# Editing a nanobody against a Mucilaginibacter SUKH-1 protein

The starting design was a nanobody (VHH) that sat against its target with all three CDR loops and the neighboring framework face. That target was SUKH-1, an SMI1/KNR4 family protein from Mucilaginibacter. All structures and binding outcomes described here were predicted by computer, and none was measured.

Target sequence: MEELEHLLTKYEFKKRVTPLKEGIIDSLRFQLPQDYRFYLENYEPFAEFIKVNFVRLWPGEELAEANDGYEFPEYRPGILGIGTNGGGEFIGIQFRKDGTHRIILSDFLNDNKEYFIEIGTSFFDMLVRLDNGREWFE

Starting nanobody: EVQLVESGGGLVQPGGSLTLSCAASGFIVSSYRMAWYRQAPGKKRELVAFITPKGVIYYMDSVKGRFTISRDNAKNSVYLQMNSLRAEDTAVYYCAAKDKTETPISWGQGTLVTVSS

Modelled complex:
Amino acid sequence: MEELEHLLTKYEFKKRVTPLKEGIIDSLRFQLPQDYRFYLENYEPFAEFIKVNFVRLWPGEELAEANDGYEFPEYRPGILGIGTNGGGEFIGIQFRKDGTHRIILSDFLNDNKEYFIEIGTSFFDMLVRLDNGREWFE
Amino acid sequence: EVQLVESGGGLVQPGGSLTLSCAASGFIVSSYRMAWYRQAPGKKRELVAFITPKGVIYYMDSVKGRFTISRDNAKNSVYLQMNSLRAEDTAVYYCAAKDKTETPISWGQGTLVTVSS
Repeated sequence: MEELEHLLTKYEFKKRVTPLKEGIIDSLRFQLPQDYRFYLENYEPFAEFIKVNFVRLWPGEELAEANDGYEFPEYRPGILGIGTNGGGEFIGIQFRKDGTHRIILSDFLNDNKEYFIEIGTSFFDMLVRLDNGREWFE
Repeated sequence: EVQLVESGGGLVQPGGSLTLSCAASGFIVSSYRMAWYRQAPGKKRELVAFITPKGVIYYMDSVKGRFTISRDNAKNSVYLQMNSLRAEDTAVYYCAAKDKTETPISWGQGTLVTVSS
């Protein structure tokens, strides 16, 4: 967690003033990875550039509603949407049947998993890749 | 067979407005995820806006507050109202439809929007 907090500080993520309401995380369809859960519980929503990529992370209070509204359970049952790149792709956590996960970027309309772009093996790894200036589409 | 026909493109000055229409046949627009994409020369096609069967709407950040997607179930059509147009909005605009199945996205032929002095 210290390495995660270093990156969050570097990009001026704001620590929460108001605690995340009890039970919000438990109401989600998935057990959250520890690093993403730590971020949600301790930090405010983020919407800025990290090097060359714009990243908007949805508020923890709104995750369940956003996922239902964008029909993730219906169209992408193994995916929790967590944000966007602002340009028509969502950022999501893909939970696999073997208990592993990864972070992906994909089009909001297209459900075909052949088009999923892995942008991290974890929330922390995604931030490391962004910090290194990784471009997703090439 | 699913068919989508766009119309309403044209030449407009910066700050102007246009309404794009997408007439659908072969399905009911309220049962599908309906979207507008655009593609400028030399750029990848990008999602502009979509509307779900439940009525949830998404806009890309650069058009939010200026563009409005809507549907008219009686006319089986989807619209994109574009206000405060900028030169960067110049592109071919495509209507797209997707249902819940593994069927590929259905695309229209596109309609050109040019924003120029």

With each chain numbered sequentially, the nanobody's Ala35, Tyr37, Leu47, Phe50 and Ile105 gathered around a target loop bearing Phe108 and Leu109. Its Tyr58, Met60 and Asp61 lay along a glycine-rich target loop, Gly86 to Gly88. The CDRs also met an acidic and aromatic stretch of the target that included Tyr70, Glu71, Glu74 and Tyr75.

Each design was made from, and compared with, the best one so far, called the reference.

## Around the target's Phe108 and Leu109

The first design combined Phe50Trp in CDR2 with Ile105Leu in CDR3. Phe50 had rested against the target's Tyr70 and Phe108, and Ile105 against its Leu109 and Asn110. Predicted affinity decreased sharply. The complex could not be modelled reliably, so no new contacts could be read. Tryptophan may have crowded the target's rings, but the altered branching at position 105 could also have mattered.

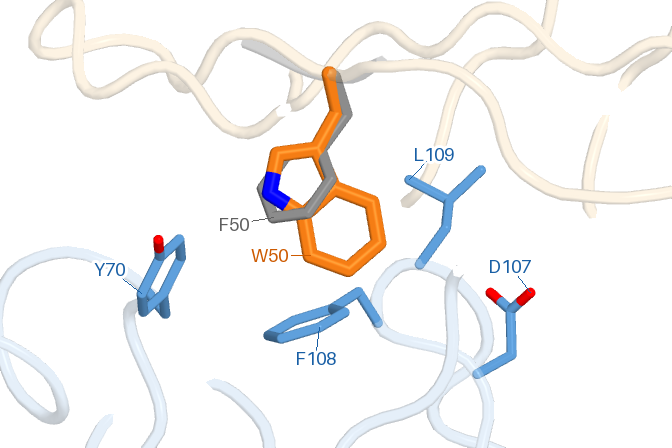
Phe50Trp is overlaid on the reference pose, with the old side chain in gray, the new one in orange, and target Tyr70, Asp107, Phe108 and Leu109 in blue. Throughout, dashed lines are the polar contacts of just the one model drawn; the text goes by what most predictions agree on, which may be fewer bonds.

Tyr58His changed a CDR2 residue that had touched the target's Phe108 and Gly88 and hydrogen-bonded to the backbone of that glycine. The edit was computed to be strongly unfavorable, and the nanobody's placement became uncertain. Histidine is shorter and more polar than tyrosine, and perhaps could not span the distance between the two target loops.

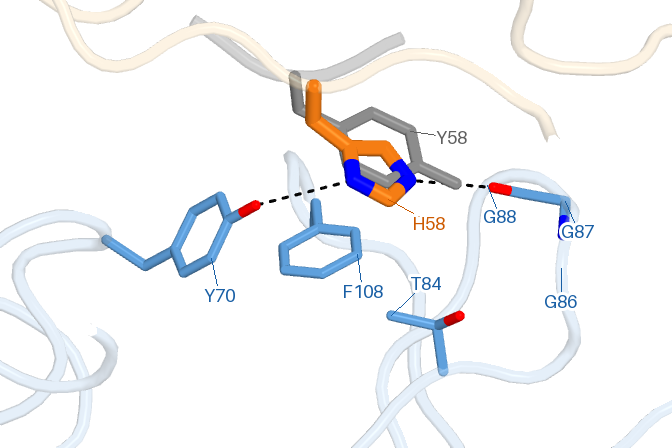
Tyr58His is shown with target Tyr70, Thr84, Gly86 to Gly88 and Phe108.

## The edge near the target's Glu71

Lys54Tyr replaced a CDR2 lysine that had leaned on the target's Glu71. This was expected to reduce affinity greatly. No dependable binding geometry emerged. With the target's Asp68, Glu71 and Glu74 nearby, a flexible, positively charged side chain plausibly suited the site better than a neutral ring.

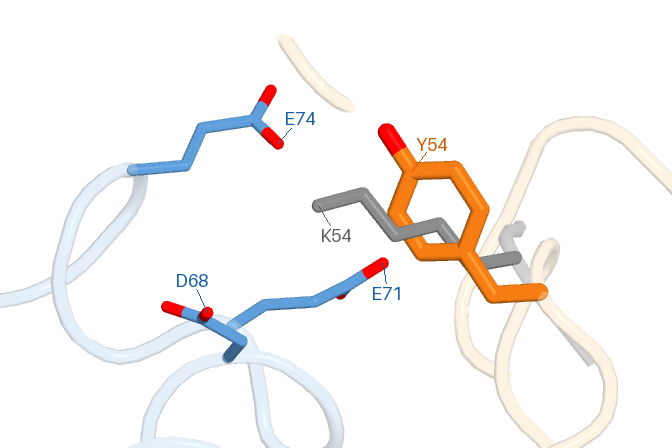
Lys54Tyr is shown beside target Asp68, Glu71 and Glu74.

The next design paired Ala35Tyr in CDR1 with Lys54Asp. Ala35 had contacted the target's Leu109, and Lys54 its Glu71. The predicted effect was strongly negative, with no trustworthy model of the complex. Aspartate could have been repelled by the acidic patch, and tyrosine could have overfilled the space occupied by alanine, but the two effects could not be separated.

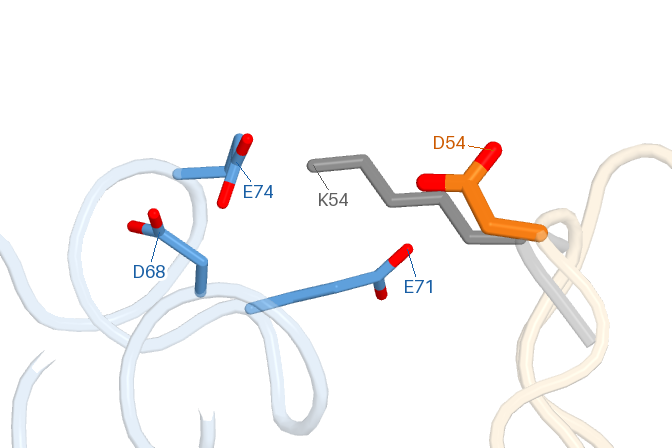
Lys54Asp is overlaid on the reference pose near target Asp68, Glu71 and Glu74.

Arg33Gln altered a well-connected CDR1 residue. The arginine had formed a salt bridge with the target's Glu71, hydrogen-bonded to the backbones of its Tyr70 and Phe108, and touched its Tyr75 and Leu109, while lying close to its Arg76. Predicted affinity increased, and this design became the reference.

Gln33 kept only the contact with target Tyr75, while target Leu109 now met the nanobody's Phe50 instead of its Tyr37. Removing a positive charge from beside target Arg76 may have outweighed the lost bonds. A residue with many contacts can still carry a net cost.

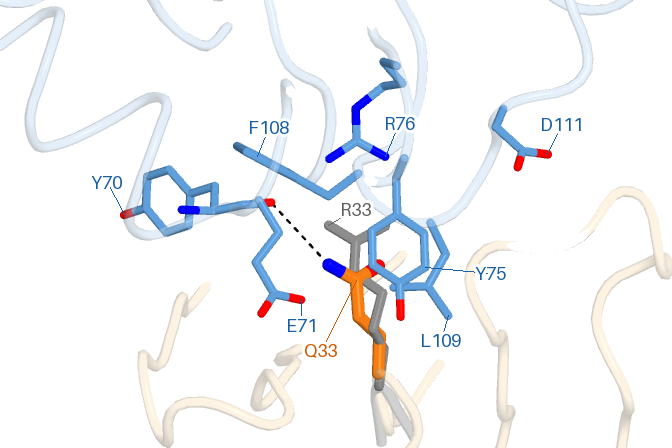
Arg33Gln is shown among target Tyr70, Glu71, Tyr75, Arg76, Phe108 and Leu109.

## CDR1 and CDR3 at the target's Tyr75

Gln33Arg was then combined with Asp99Ser in CDR3. Gln33 had rested on the target's Tyr75, which Asp99 only grazed. The pair was predicted to be highly deleterious.

Arg33 bonded to the backbones of target Phe108 and Leu109 but again sat near target Arg76. Ser99 made no consistent contact, and the nanobody's Phe50 lost touch with target Tyr70 and Leu109. The result fitted the idea of charge repulsion at position 33, although the serine may have contributed.

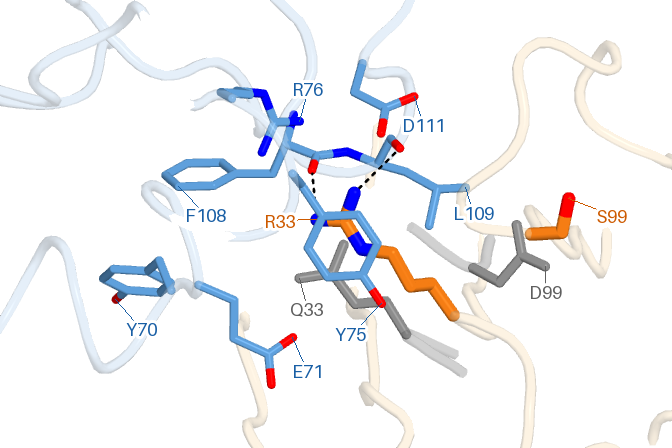
Gln33Arg and Asp99Ser are shown with target Tyr70, Tyr75, Arg76, Phe108 and Leu109.

Lys100Val edited a CDR3 residue that had lain against the target's Glu74 and Tyr75. A large decrease in predicted affinity followed, and the binding mode was left unresolved. Short, branched valine probably could not reproduce the reach of lysine or its attraction to an acidic surface.

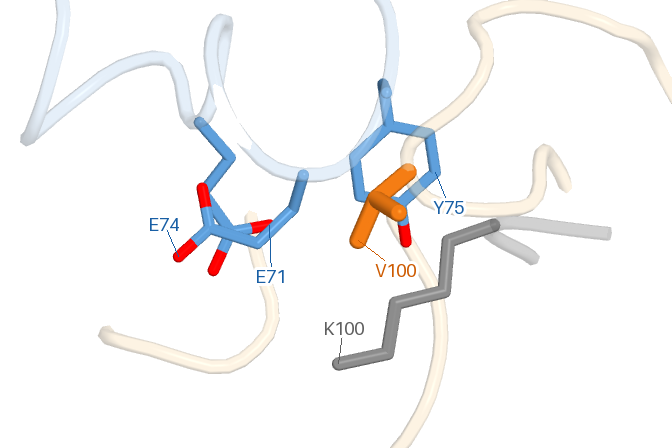
Lys100Val is overlaid on the reference pose beside target Glu71, Glu74 and Tyr75.

## Between the target's Tyr70 and its glycine-rich loop

Another design joined Ser31Asp in CDR1 with Tyr58Asn. Ser31 had only brushed the target's Tyr75, while Tyr58 in this reference nestled against its Tyr70, Thr84 and Phe108. Together the edits were computed to be very unfavorable.

Asp31 found no stable partner. Asn58 touched and hydrogen-bonded to target Tyr70 but no longer reached target Thr84 or Phe108. Lost aromatic packing was a likely cause, though the added negative charge could not be excluded.

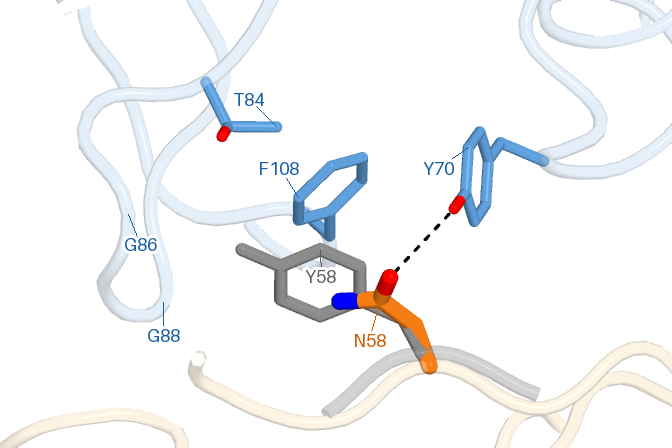
Tyr58Asn is shown with target Tyr70, Thr84, Gly86, Gly88 and Phe108.

Tyr58Glu, made alone, replaced the same ring between the target's Tyr70, Thr84 and Phe108. It was expected to reduce affinity substantially. Glu58 hydrogen-bonded to target Tyr70 and still touched target Phe108, but the contact with target Thr84 disappeared, as did that between the nanobody's Leu47 and target Phe108. A new hydrogen bond apparently did not compensate for putting a charge where a broad ring had been.

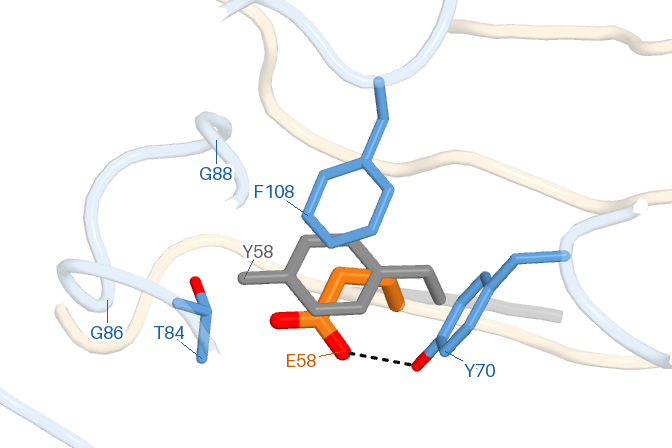
Tyr58Glu is shown near target Tyr70, Thr84 and Phe108.

Tyr58Phe removed only the hydroxyl from the side chain that met those three target residues. The predicted effect was strongly negative, and no reliable arrangement of the complex was found. This suggested that the hydroxyl mattered as well as the ring. Tyr58 had shown no hydrogen bond to the target in this reference, however, so its contacts did not fully explain the loss.

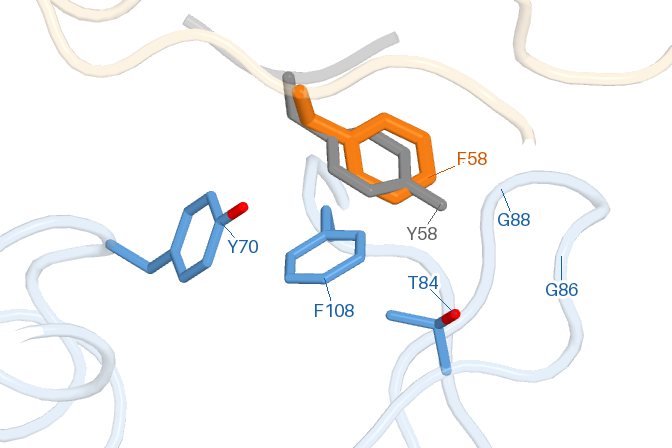
Tyr58Phe is shown among target Tyr70, Thr84, Gly86, Gly88 and Phe108.

## Along the target from Asp68 to Tyr75

Ser31Val and Lys54Arg were made together. Ser31 had been at the fringe of the target's Tyr75. Lys54, in this reference, had bonded to the backbone of target Asp68, touched target Glu71 and formed a salt bridge with target Glu74. Predicted affinity decreased steeply, and the new contacts could not be established. Keeping the positive charge was not enough in this pair, perhaps because arginine's broader tip fitted poorly or because valine disturbed CDR1.

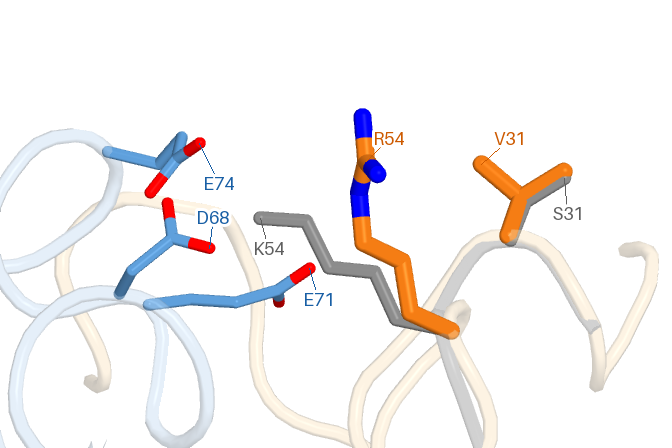
Lys54Arg and Ser31Val are overlaid on the reference pose with target Asp68, Glu71 and Glu74.

Phe50Val changed the ring that now touched the target's Tyr70, Phe108 and Leu109. The edit was predicted to be severely deleterious. Val50 retained the latter two contacts but lost target Tyr70, and the nanobody's Tyr37 stopped packing against target Asp107. Valine seemed too small to bridge the hydrophobic cluster. Along with the earlier tryptophan design, which carried a second edit, this hinted that phenylalanine was a close fit.

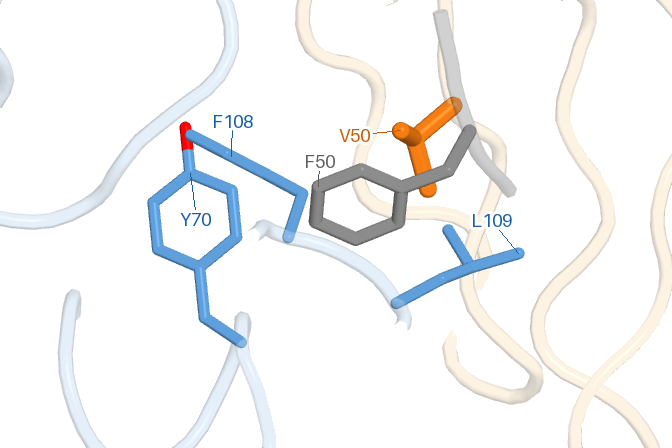
Phe50Val is shown against target Tyr70, Phe108 and Leu109.

Lys100Glu reversed the charge of the residue lying on the target's Glu74 and Tyr75. It was computed to be highly unfavorable, and the nanobody could not be placed with confidence. Repulsion from target Glu74 was plausible, but neutral valine had also fared badly, so loss of the lysine itself was the simpler explanation for both.

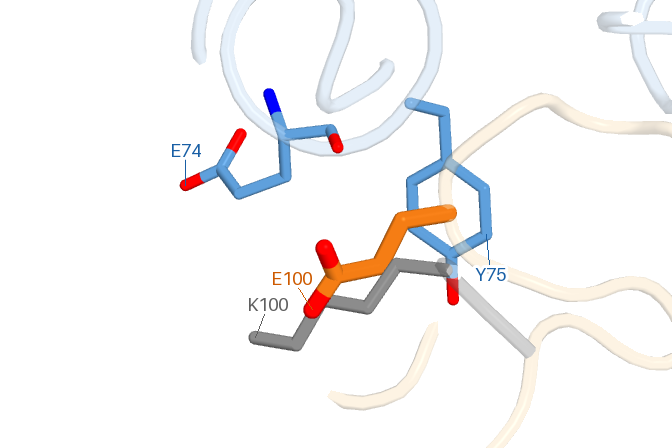
Lys100Glu is overlaid on the reference pose next to target Glu74 and Tyr75.

Asp99Met replaced the adjacent aspartate, which had made only glancing contact with the target's Tyr75. This edit was expected to enhance affinity, and it joined Gln33 in the new reference.

Met99 hydrogen-bonded to target Tyr75 through its own backbone, and the contacts of CDR3 shifted. The nanobody's Thr101 took over from Lys100 against target Glu74 and Tyr75, and the backbone of its Glu102 bonded to target Asp111. Its Lys54 lost the salt bridge to target Glu74. The benefit probably came from a resettled loop or from shedding a negative charge near an acidic surface, since the methionine side chain showed no packing against the target.

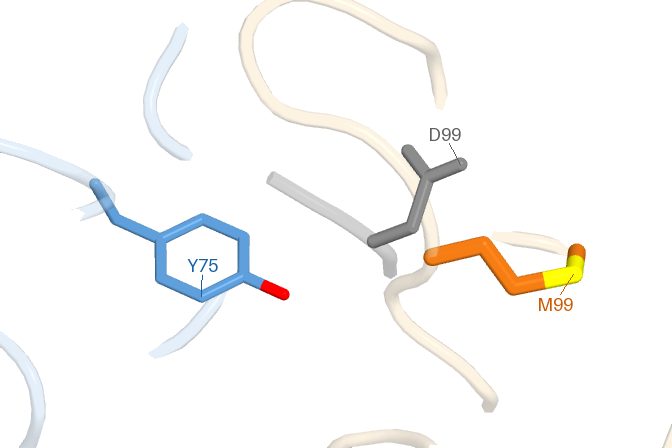
Asp99Met is shown with target Tyr75.

## The CDR2 face

Tyr58His was tried on this new background, where the tyrosine had contacted the target's Tyr70 and Phe108. Predicted affinity decreased by a wide margin. His58 kept both contacts and added a hydrogen bond to the backbone of target Gly87, while the nanobody's Thr52 lost contact with target Glu71. These modest changes did not account for so large an effect, but the result agreed with every other replacement of Tyr58.

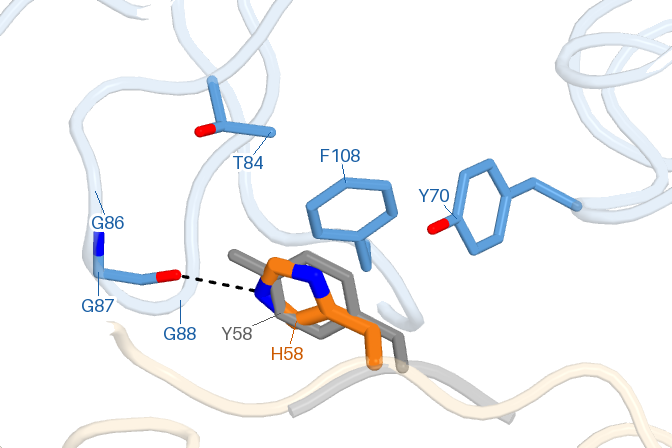
Tyr58His is shown beside target Tyr70, Thr84, Gly87 and Phe108.

Thr52Ser and Pro53Arg changed two neighbors at once. Thr52 had rested on the target's Glu71, which Pro53 scarcely reached. The predicted effect was positive, and both edits were carried into the reference.

Ser52 stayed against target Glu71 and bonded to the backbone of target Gly69. Arg53 formed salt bridges with target Glu71 and Glu74, bonded to the former through its own backbone, and both touched and hydrogen-bonded to target Tyr75. The nanobody's Lys54 also gained a salt bridge and a hydrogen bond with target Asp68. Better charge matching was a likely reason, although neither edit was tested alone.

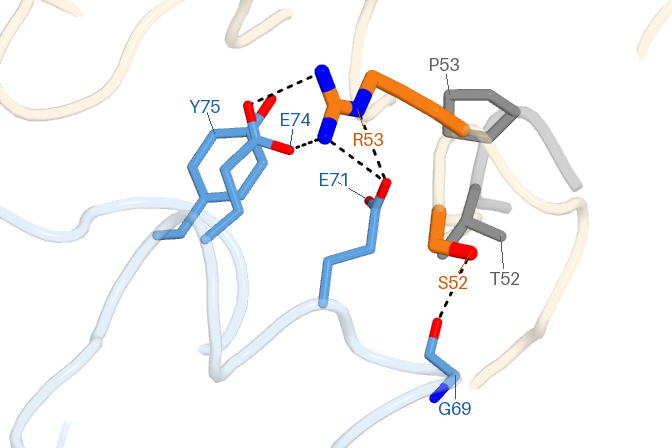
Pro53Arg and Thr52Ser are shown with target Gly69, Glu71, Glu74 and Tyr75.

## CDR3 beside the target's Leu109 and Asn110

Ile105Val shortened a side chain that had lain against the target's Leu109 and Asn110. The edit was predicted to be neutral, and the reference kept isoleucine. Val105 preserved both contacts, suggesting that the extra carbon added little. Elsewhere, the nanobody's Gln33 gained a hydrogen bond to the backbone of target Tyr70, and its Arg53 lost the one to target Tyr75.

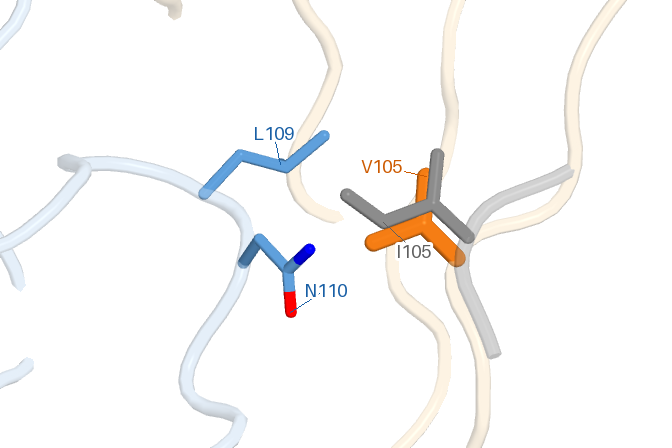
Ile105Val is shown next to target Leu109 and Asn110.

## The whole interface

The best design overall carried Arg33Gln, Thr52Ser, Pro53Arg and Asp99Met. Its predicted affinity was far higher than that of the starting design, and its interface was modelled with confidence.

Final nanobody: EVQLVESGGGLVQPGGSLTLSCAASGFIVSSYQMAWYRQAPGKKRELVAFISRKGVIYYMDSVKGRFTISRDNAKNSVYLQMNSLRAEDTAVYYCAAKMKTETPISWGQGTLVTVSS

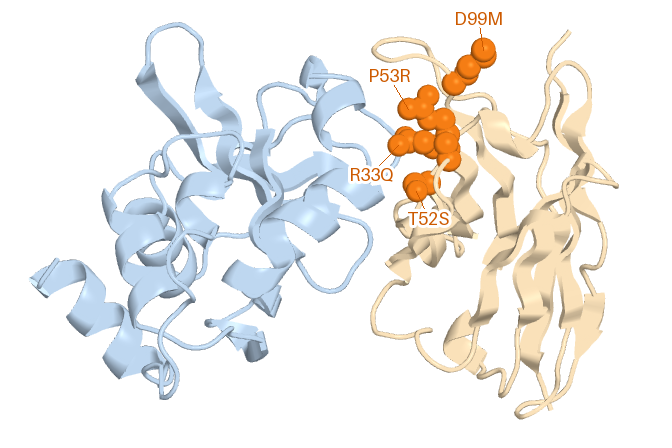
The final complex is shown with the target in pale blue, the nanobody in pale orange and the side chains that differ from the start as orange spheres.

The predictions favored a binder with an aromatic center, with Phe50 and Tyr58 against the target's Tyr70 and Phe108. Ala35 and a branched hydrophobic residue at position 105, either isoleucine or valine, flanked target Leu109. The binder's Lys44, Asp61 and Lys98 formed salt bridges with target Glu89, Arg56 and Asp111, respectively, though no edit tested their importance.

Along the target's acidic stretch, the predictions favored a positively charged CDR2, with Ser52 and Arg53 together beside Lys54. They also preferred neutral glutamine to arginine at binder position 33, near target Arg76, and methionine to aspartate at position 99. The binder changes they argued against were replacing Tyr58, even with phenylalanine, shrinking Phe50, and giving up the lysines at positions 54 and 100.